Fitting a minibinder to a response regulator receiver domain

A methionine lies on a helix of this target, its long, flexible, oily side chain set among isoleucine, leucine and alanine, with charged residues around the edge. The protein is a response regulator receiver domain-containing protein from Cyclonatronum, and the binder is a 66-residue helical miniprotein. The effect of each mutation is inferred from predictions, so structures and outcomes alike are computed, not measured.

The target: MEKKEVEFLLVDDDRIVLMLHEASLIRNKVTSEPKSFLNGPEALAYIREQYPKGKHFVILLDIYMPEMDGWEFIETLRDEDMIERSHIIIVTSSVDIPDRLKVEEYPEVIHMVIKALKKQDVEEIRKHPKLAPLLH

The starting binder: QSLEEELAIRAAAMRFLRKIASKGKKPKTPSELVKLFVKYSDKPDYDDSYIARFFSAVLPIQAAQQ

In silico complex, binder last:
Amino acid sequence: MEKKEVEFLLVDDDRIVLMLHEASLIRNKVTSEPKSFLNGPEALAYIREQYPKGKHFVILLDIYMPEMDGWEFIETLRDEDMIERSHIIIVTSSVDIPDRLKVEEYPEVIHMVIKALKKQDVEEIRKHPKLAPLLH
Amino acid sequence: QSLEEELAIRAAAMRFLRKIASKGKKPKTPSELVKLFVKYSDKPDYDDSYIARFFSAVLPIQAAQQ
């Protein structure tokens, strides 16, 4: 039986936010080993190393980060052919109508969460049609 | 008011660090600290605002102890 490896990656320039998300994912038993990155380039370096191994990534991605924002991050995944096994969840501190409309341009984005990751958001991640077969 | 909350959070951070130390745990990274928080915290169901302030208090205390 082929077992698909799924890793949860957290990308945000705020260390405390990363810790909050890690605690939420672990507490709700979505994953015991989330990996956090303070910026897009570090997360991309990790993905480049691991993607050829056939892993799937669930990426909780902040939009507003210095140097490389969340949209540039997604476009880099596309440009480097690392998008098919990358499932994006946008996590943002505010709801901006242009950002909600822009999400429609990115089918890789499967969910959008405002503020910290609540139990309801974790349940929606677990049940998402594109993720549920992988998390099984 | 706000000071009372900060002192209580700092006291909780100190208790947590003593608790994991008594179990022989010495986290080297923030992620390891989170795992220990989930496993050993007295109140893991506190809201996000509390948990954020808790982690903000724990990190400097732990760094000073190295």

That methionine is the target's Met19. The binder's second helix lies across it and the neighboring Glu22, Ala23, Ile26 and Arg27, while its third helix covers Met19 and Leu20 and reaches a loop at Ala116. A script picks the mutations, and each mutant is compared with the working design, the best so far.

The first mutant has isoleucine in place of both Pro30 and Ser31, glutamate in place of Val34 and threonine in place of Ile51. The originals meet the target's Arg15 and Met19 (Pro30), Glu22 (Ser31), Met19, Glu22 and Ala23 (Val34), and Leu20 (Ile51). This variant is predicted to bind far worse, and no reliable pose emerges. Putting a negative charge beside the target's Glu22 while removing a hydrogen bond to it could be costly.

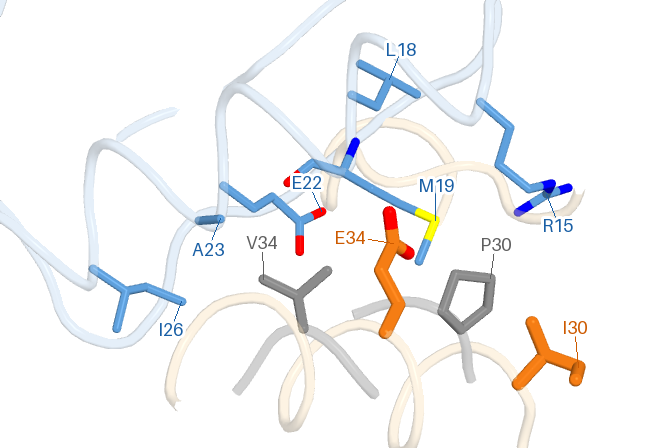
Glutamate for Val34 and isoleucine for Pro30, overlaid on the earlier pose near Arg15, Met19 and Glu22, with old side chains gray, new ones orange and target residues blue. Throughout, dashed lines are the polar contacts of just the one model drawn; the description keeps to bonds found in a majority of the models.

Next come isoleucine in place of Leu33, aspartate in place of Pro44, tyrosine in place of Phe55 and histidine in place of Ser56. Phe55 rests on the target's Met19, Pro44's backbone hydrogen-bonds to Arg27, and Leu33 and Ser56 graze Met19 and Ile16 respectively. The predicted interface is much poorer, with no settled placement. Tyrosine's hydroxyl may sit badly on an oily surface, though it is one change among four.

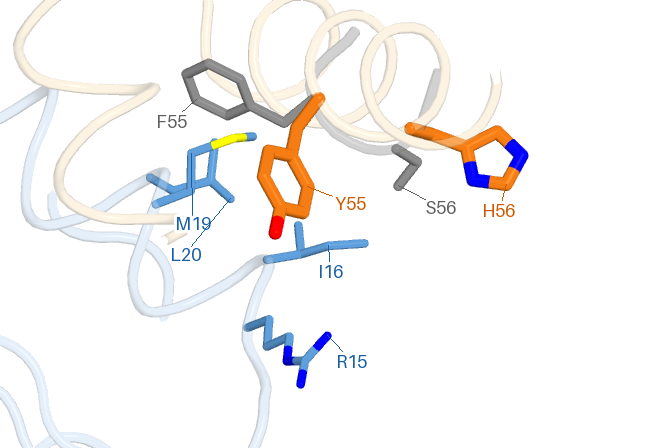
Tyrosine for Phe55 and histidine for Ser56, by the target's Ile16, Met19 and Leu20.

Another mutant puts isoleucine in place of Val38, alanine in place of Pro44, glycine in place of Ala52 and tyrosine in place of Ser56. Val38 lies against the target's Ala23, Ile26 and Arg27, Pro44 bonds to Arg27, Ala52 touches Leu20, and Ser56 brushes Ile16. Predicted binding is about unchanged, so the starting design stays. Ile38 keeps valine's partners, and Ala44 keeps the bond, which needs only backbone. Gly52 makes lighter contact, while Tyr56 settles on Ile16 and Phe55 spreads onto Leu20 and Ala23, perhaps in compensation.

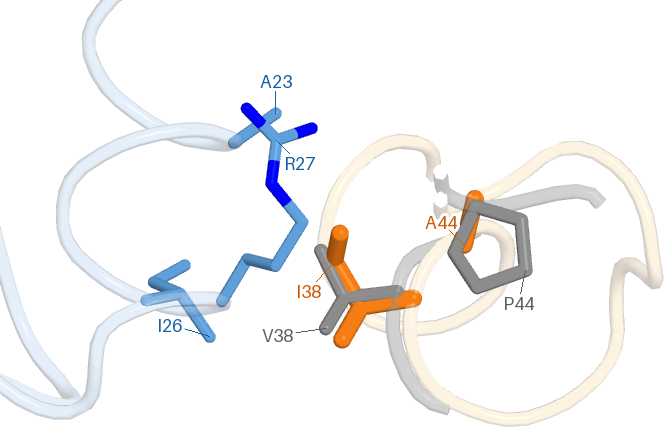
Isoleucine for Val38 and alanine for Pro44, by the target's Ala23, Ile26 and Arg27.

Now arginine goes in place of both Leu7 and Met14, first-helix residues with no lasting target contact, and asparagine in place of Asp48, which leans on the target's Ala116. The modelled complex seems more tightly bound, and this becomes the working design. Asn48 still touches Ala116 and adds a hydrogen bond to the backbone of Leu117, and Phe55 gains contact with Ala23. An amide can donate a hydrogen bond where a carboxylate cannot, which offers an explanation, although the arginines could contribute without touching the target.

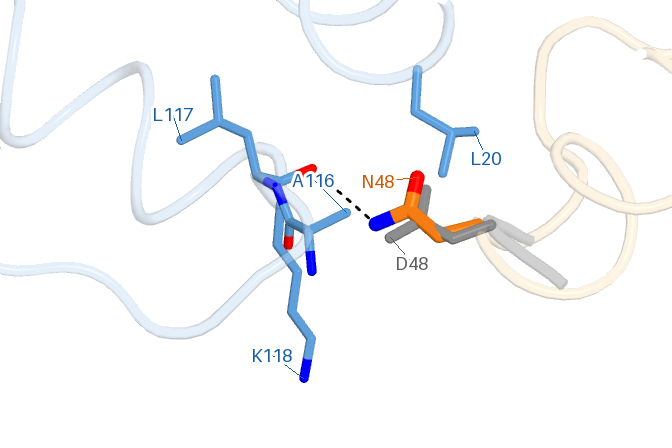
Asparagine for Asp48, by the target's Ala116, Leu117 and Lys118.

The following mutant has arginine in place of Ser31, tyrosine in place of Leu33, serine in place of Ala52 and leucine in place of Phe55. Ser31 bonds to the target's Glu22, Leu33 skims Met19, Ala52 skims Ile16 and Leu20, and Phe55 now spans Met19, Leu20 and Ala23. Computed binding appears greatly diminished, without a trustworthy pose. Leucine is oily too, but may be too small to replace the ring.

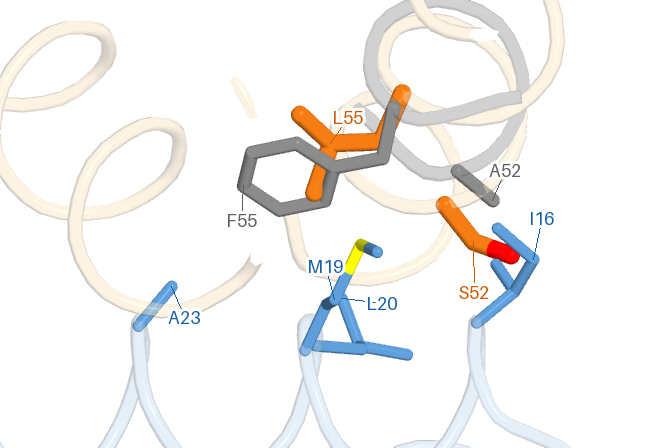
Leucine for Phe55 and serine for Ala52, by the target's Ile16, Met19, Leu20 and Ala23.

Then come lysine in place of both Pro44 and Ser56, leucine in place of Ile51 and alanine in place of Pro60. Ile51 sits on the target's Leu20, Pro44 and Ser56 only brush Arg27 and Ile16 respectively, and Pro60 has no regular partner. The variant is predicted to bind better, and all four mutations join the working design. Leu51 stays on Leu20, Lys56 rests against Ile16, and positions 44 and 60 gain no contacts. Lysine's long hydrocarbon stem may help cover Ile16, and leucine and alanine generally favor helices, but the credit cannot be divided.

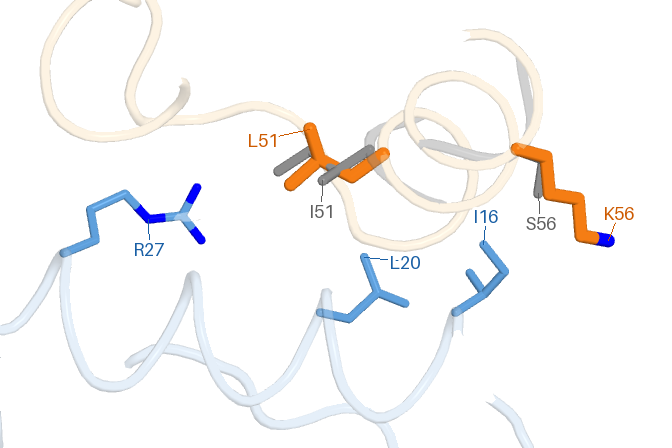
Leucine for Ile51 and lysine for Ser56, by the target's Ile16 and Leu20.

Arginine in place of Glu6, aspartate in place of Glu32 and glycine in place of Asp42 alter three residues that stay clear of the target. The predicted interface is likely as good as before, and the working design stands. The new residues also stay clear, while the binder's Ser41 picks up a hydrogen bond to the target's Arg27, to no evident benefit.

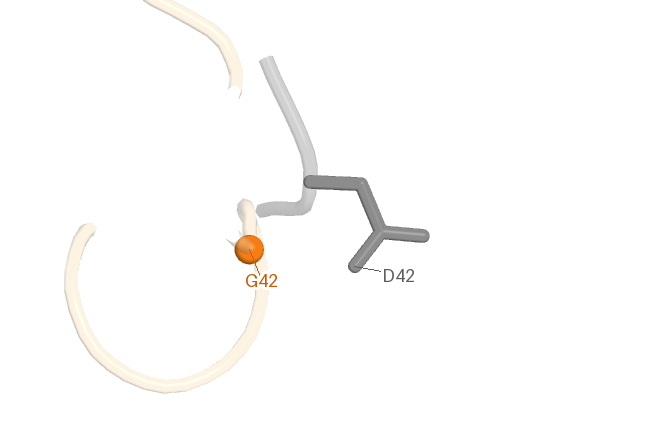
Glycine for Asp42, with no target residue near enough to draw.

Glycine in place of Asp42 returns, with threonine in place of Ser2 and valine in place of Ile9. None of the originals holds a target contact. Binding is predicted to be much the same, so nothing is kept. Gly42's backbone now bonds to the target's Arg27, but a bond at this rim may be worth little more than the bond to water it replaces.

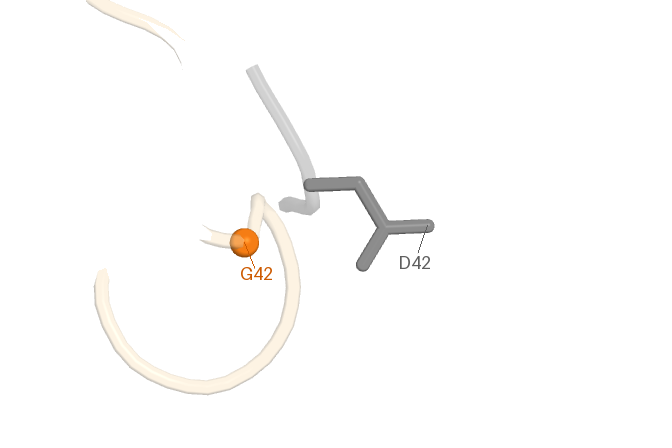
Glycine for Asp42 in this mutant, with no target residue within drawing range.

The next mutant has aspartate in place of Asn48, alanine in place of Phe55 and arginine in place of Ala63. Asn48 bonds to the target's backbone at Ala116 and Leu117, Phe55 covers Met19, Leu20 and Ala23, and Ala63 has no partner. The modelled complex seems far looser, and its arrangement is uncertain. The starting design docked with Asp48, so losing the ring is the stronger suspect.

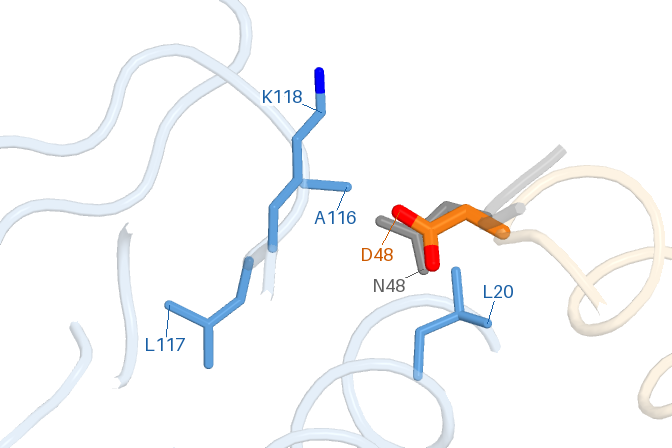
Aspartate for Asn48, by the target's Ala116, Leu117 and Lys118.

Now arginine stands in place of Lys44, glutamate in place of Ala52 and asparagine in place of Phe55. Lys44 grazes the target's Arg27, Ala52 grazes Ile16 and Leu20, and Phe55 covers Met19, Leu20 and Ala23. Predicted binding appears sharply reduced, with no dependable pose. Two polar groups would face a greasy patch, plausibly giving up water without finding new partners.

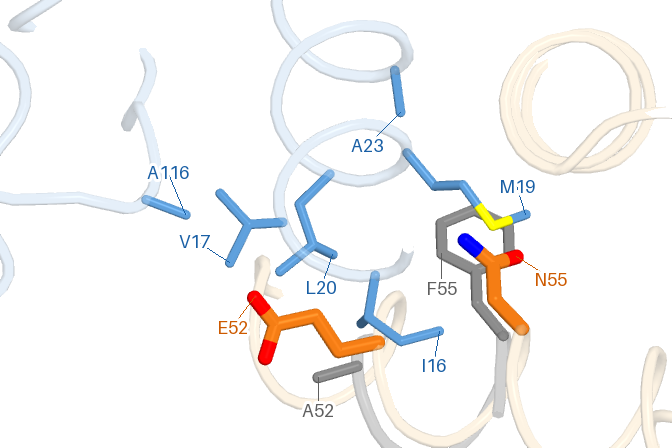
Asparagine for Phe55 and glutamate for Ala52, overlaid on the earlier pose by the target's Ile16, Met19 and Leu20.

Valine in place of Ile9 comes with glutamate in place of both Lys25 and Ser49, all positions without a persistent target contact. This variant is expected to bind about equally well and is not carried forward. No contacts appear, suggesting that these positions have room for change, even a reversal of charge.

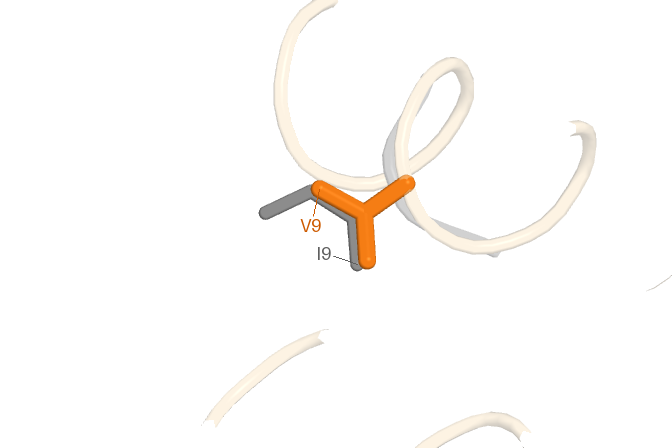
Valine for Ile9, with no target residue close enough to show.

Another mutant has glutamine in place of Val34, methionine in place of Val38 and alanine in place of Phe55. Together the originals cover the target's helix from Met19 to Arg27. The predicted interface is far poorer, and no convincing pose forms. Two longer side chains may prop the binder's second helix away just as alanine leaves a hollow under the third.

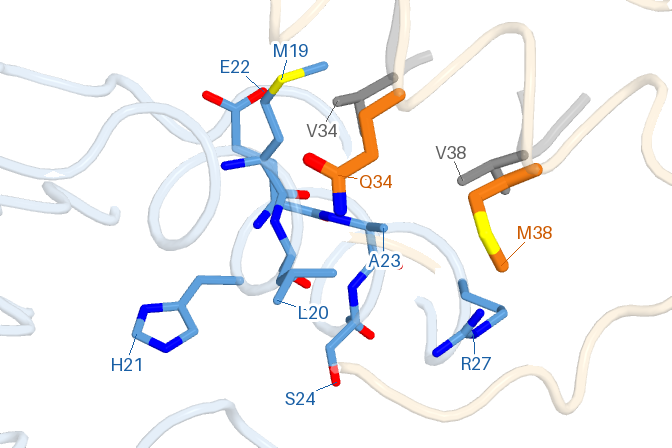
Glutamine for Val34 and methionine for Val38, overlaid on the earlier pose by the target's Met19, Glu22, Ala23 and Arg27.

Next are isoleucine in place of Pro30, phenylalanine in place of Asn48, alanine in place of Leu51 and histidine in place of Phe55. These positions meet, in order, the target's Arg15 and Met19, its Ala116 loop, Leu20, and the patch around Met19. Computed binding is severely impaired, leaving the pose unresolved. Phenylalanine cannot make the amide's hydrogen bonds, and alanine and histidine offer less oily surface, so several losses probably add up.

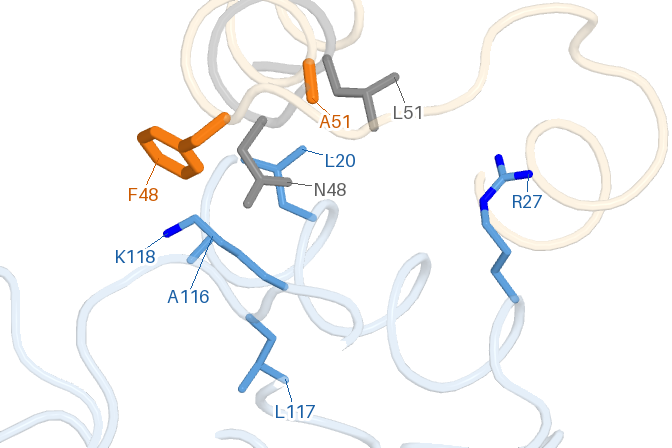
Phenylalanine for Asn48 and alanine for Leu51, by the target's Leu20, Ala116 and Leu117.

Tyrosine then goes in place of both Leu33 and Asn48, phenylalanine in place of Leu51 and valine in place of Leu59. Leu33 brushes the target's Met19 and Leu59 rests on it, while Asn48 holds the loop and Leu51 touches Leu20. The modelled complex seems much more loosely bound, and the binder shifts. Tyr48 bonds to the target's Asp14 and lies on Ile16 and Val17, and Phe51 takes over Met19, Leu20 and Ala23. Phe55 loses Leu20 and Ala23, Lys56 loses Ile16, and Tyr33 and Val59 have no stable partner. The added rings seem to displace a better fit.

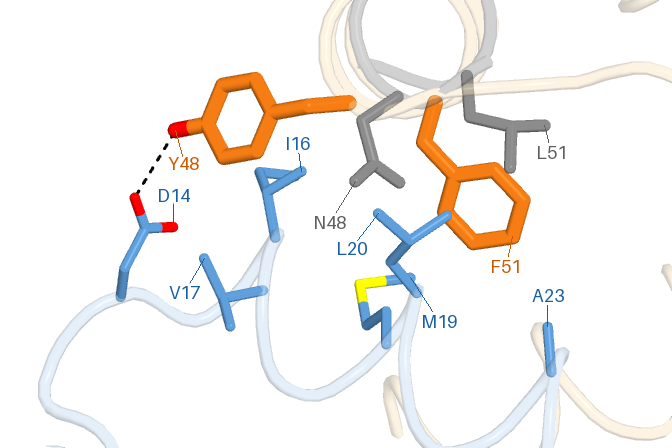
Tyrosine for Asn48 and phenylalanine for Leu51 by the target's Asp14, Ile16, Met19 and Leu20, with the old binder overlaid on the new pose.

A further mutant puts glutamine in place of Leu33 and phenylalanine in place of both Lys35 and Leu51. Leu33 skims the target's Met19, Lys35 forms a salt bridge with the target's Glu33, and Leu51 meets Leu20. The variant is predicted to bind far worse, with no clear docking position. The charge pair is impossible now, and a ring at 51 may again crowd Phe55.

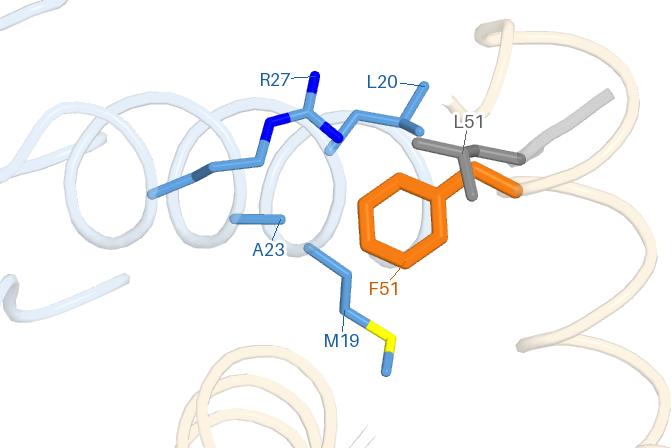
Phenylalanine for Leu51, by the target's Met19, Leu20 and Ala23.

Now come alanine in place of Lys56, isoleucine in place of Val58 and valine in place of Leu59. Lys56 lies on the target's Ile16, Leu59 lies on Met19, and Val58 has no partner. The predicted interface is likely worse, so the working design stays. Ala56 and Val59 retain those partners, so the contacts alone don't explain the drop. Shorter side chains may cover them less fully.

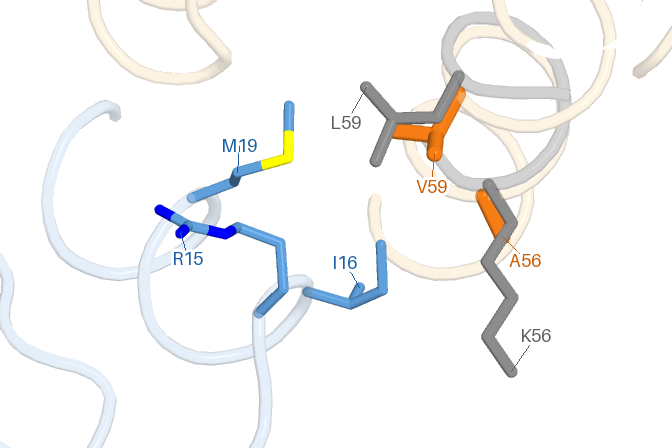
Valine for Leu59 and alanine for Lys56, by the target's Arg15, Ile16 and Met19.

The next mutant has isoleucine in place of Val34, glutamine in place of Leu51, leucine in place of Phe55 and methionine in place of Leu59. Leu51 touches the target's Leu20, and the other three all meet Met19. Predicted binding is heavily impaired. Ile34 and Gln51 keep their partners, Met59 adds Arg15 as Pro30 loses it, and the binder's Phe37 reaches Ala23. Leu55, however, holds only Met19. With a polar residue at 51 as well, the target's Leu20 is probably poorly covered.

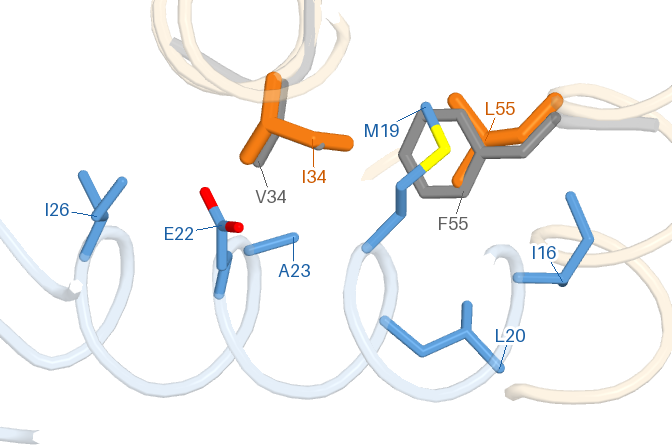
Isoleucine for Val34 and leucine for Phe55, by the target's Met19, Leu20, Glu22 and Ala23.

Tryptophan in place of Pro30 comes with phenylalanine in place of Val34, valine in place of Lys35 and isoleucine in place of Leu59. Lys35 pairs with the target's Glu33, and the other three surround Met19. The modelled complex seems far looser and has no well-defined pose. Two large rings probably overfill spaces suited to compact residues, and valine cannot form the salt bridge.

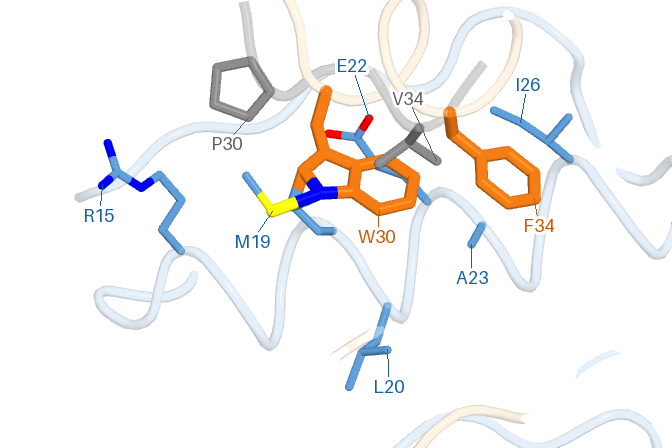
Phenylalanine for Val34 and tryptophan for Pro30, by the target's Arg15, Met19, Glu22 and Ala23.

The best design overall comes from the sixth mutant and carries Arg7, Arg14, Lys44, Asn48, Leu51, Lys56 and Ala60. It is predicted to bind better than the starting design, with a confidently modelled interface.

Its sequence: QSLEEERAIRAAARRFLRKIASKGKKPKTPSELVKLFVKYSDKKDYDNSYLARFFKAVLAIQAAQQ

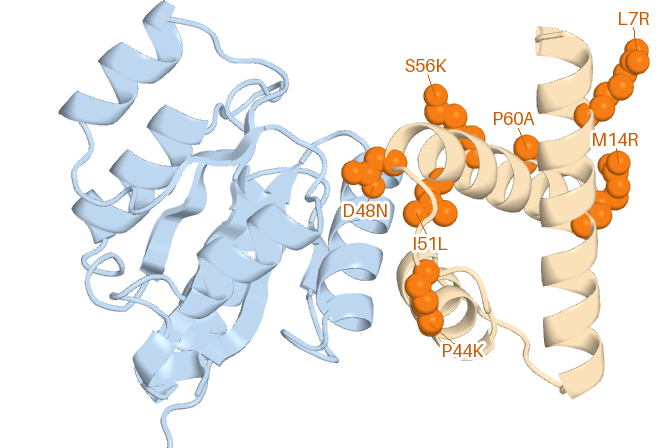
The final complex, with the target pale blue, the binder pale orange and side chains that differ from the start as orange spheres.

The predictions favor a close-fitting, oily cover for the target's Met19, Leu20 and Ala23. The binder's Phe55 spans all three, and every mutant replacing it fares far worse, though always alongside other mutations. Around it, the favored residues are compact ones at Pro30 and Val34, valine or isoleucine at 38, and leucines at 51 and 59.

At the edges, the predictions favor Ser31 bonding to the target's Glu22, Lys35 pairing with its Glu33, an amide at 48 for the backbone of Ala116 and Leu117, and a long side chain such as Lys56 over Ile16. Extra hydrogen bonds to Arg27 bring no clear predicted gain, and the first-helix positions tested look tolerant. The predictions argue against shrinking Phe55, placing polar groups over the oily center, and forcing large rings into positions 30, 34, 48 or 51.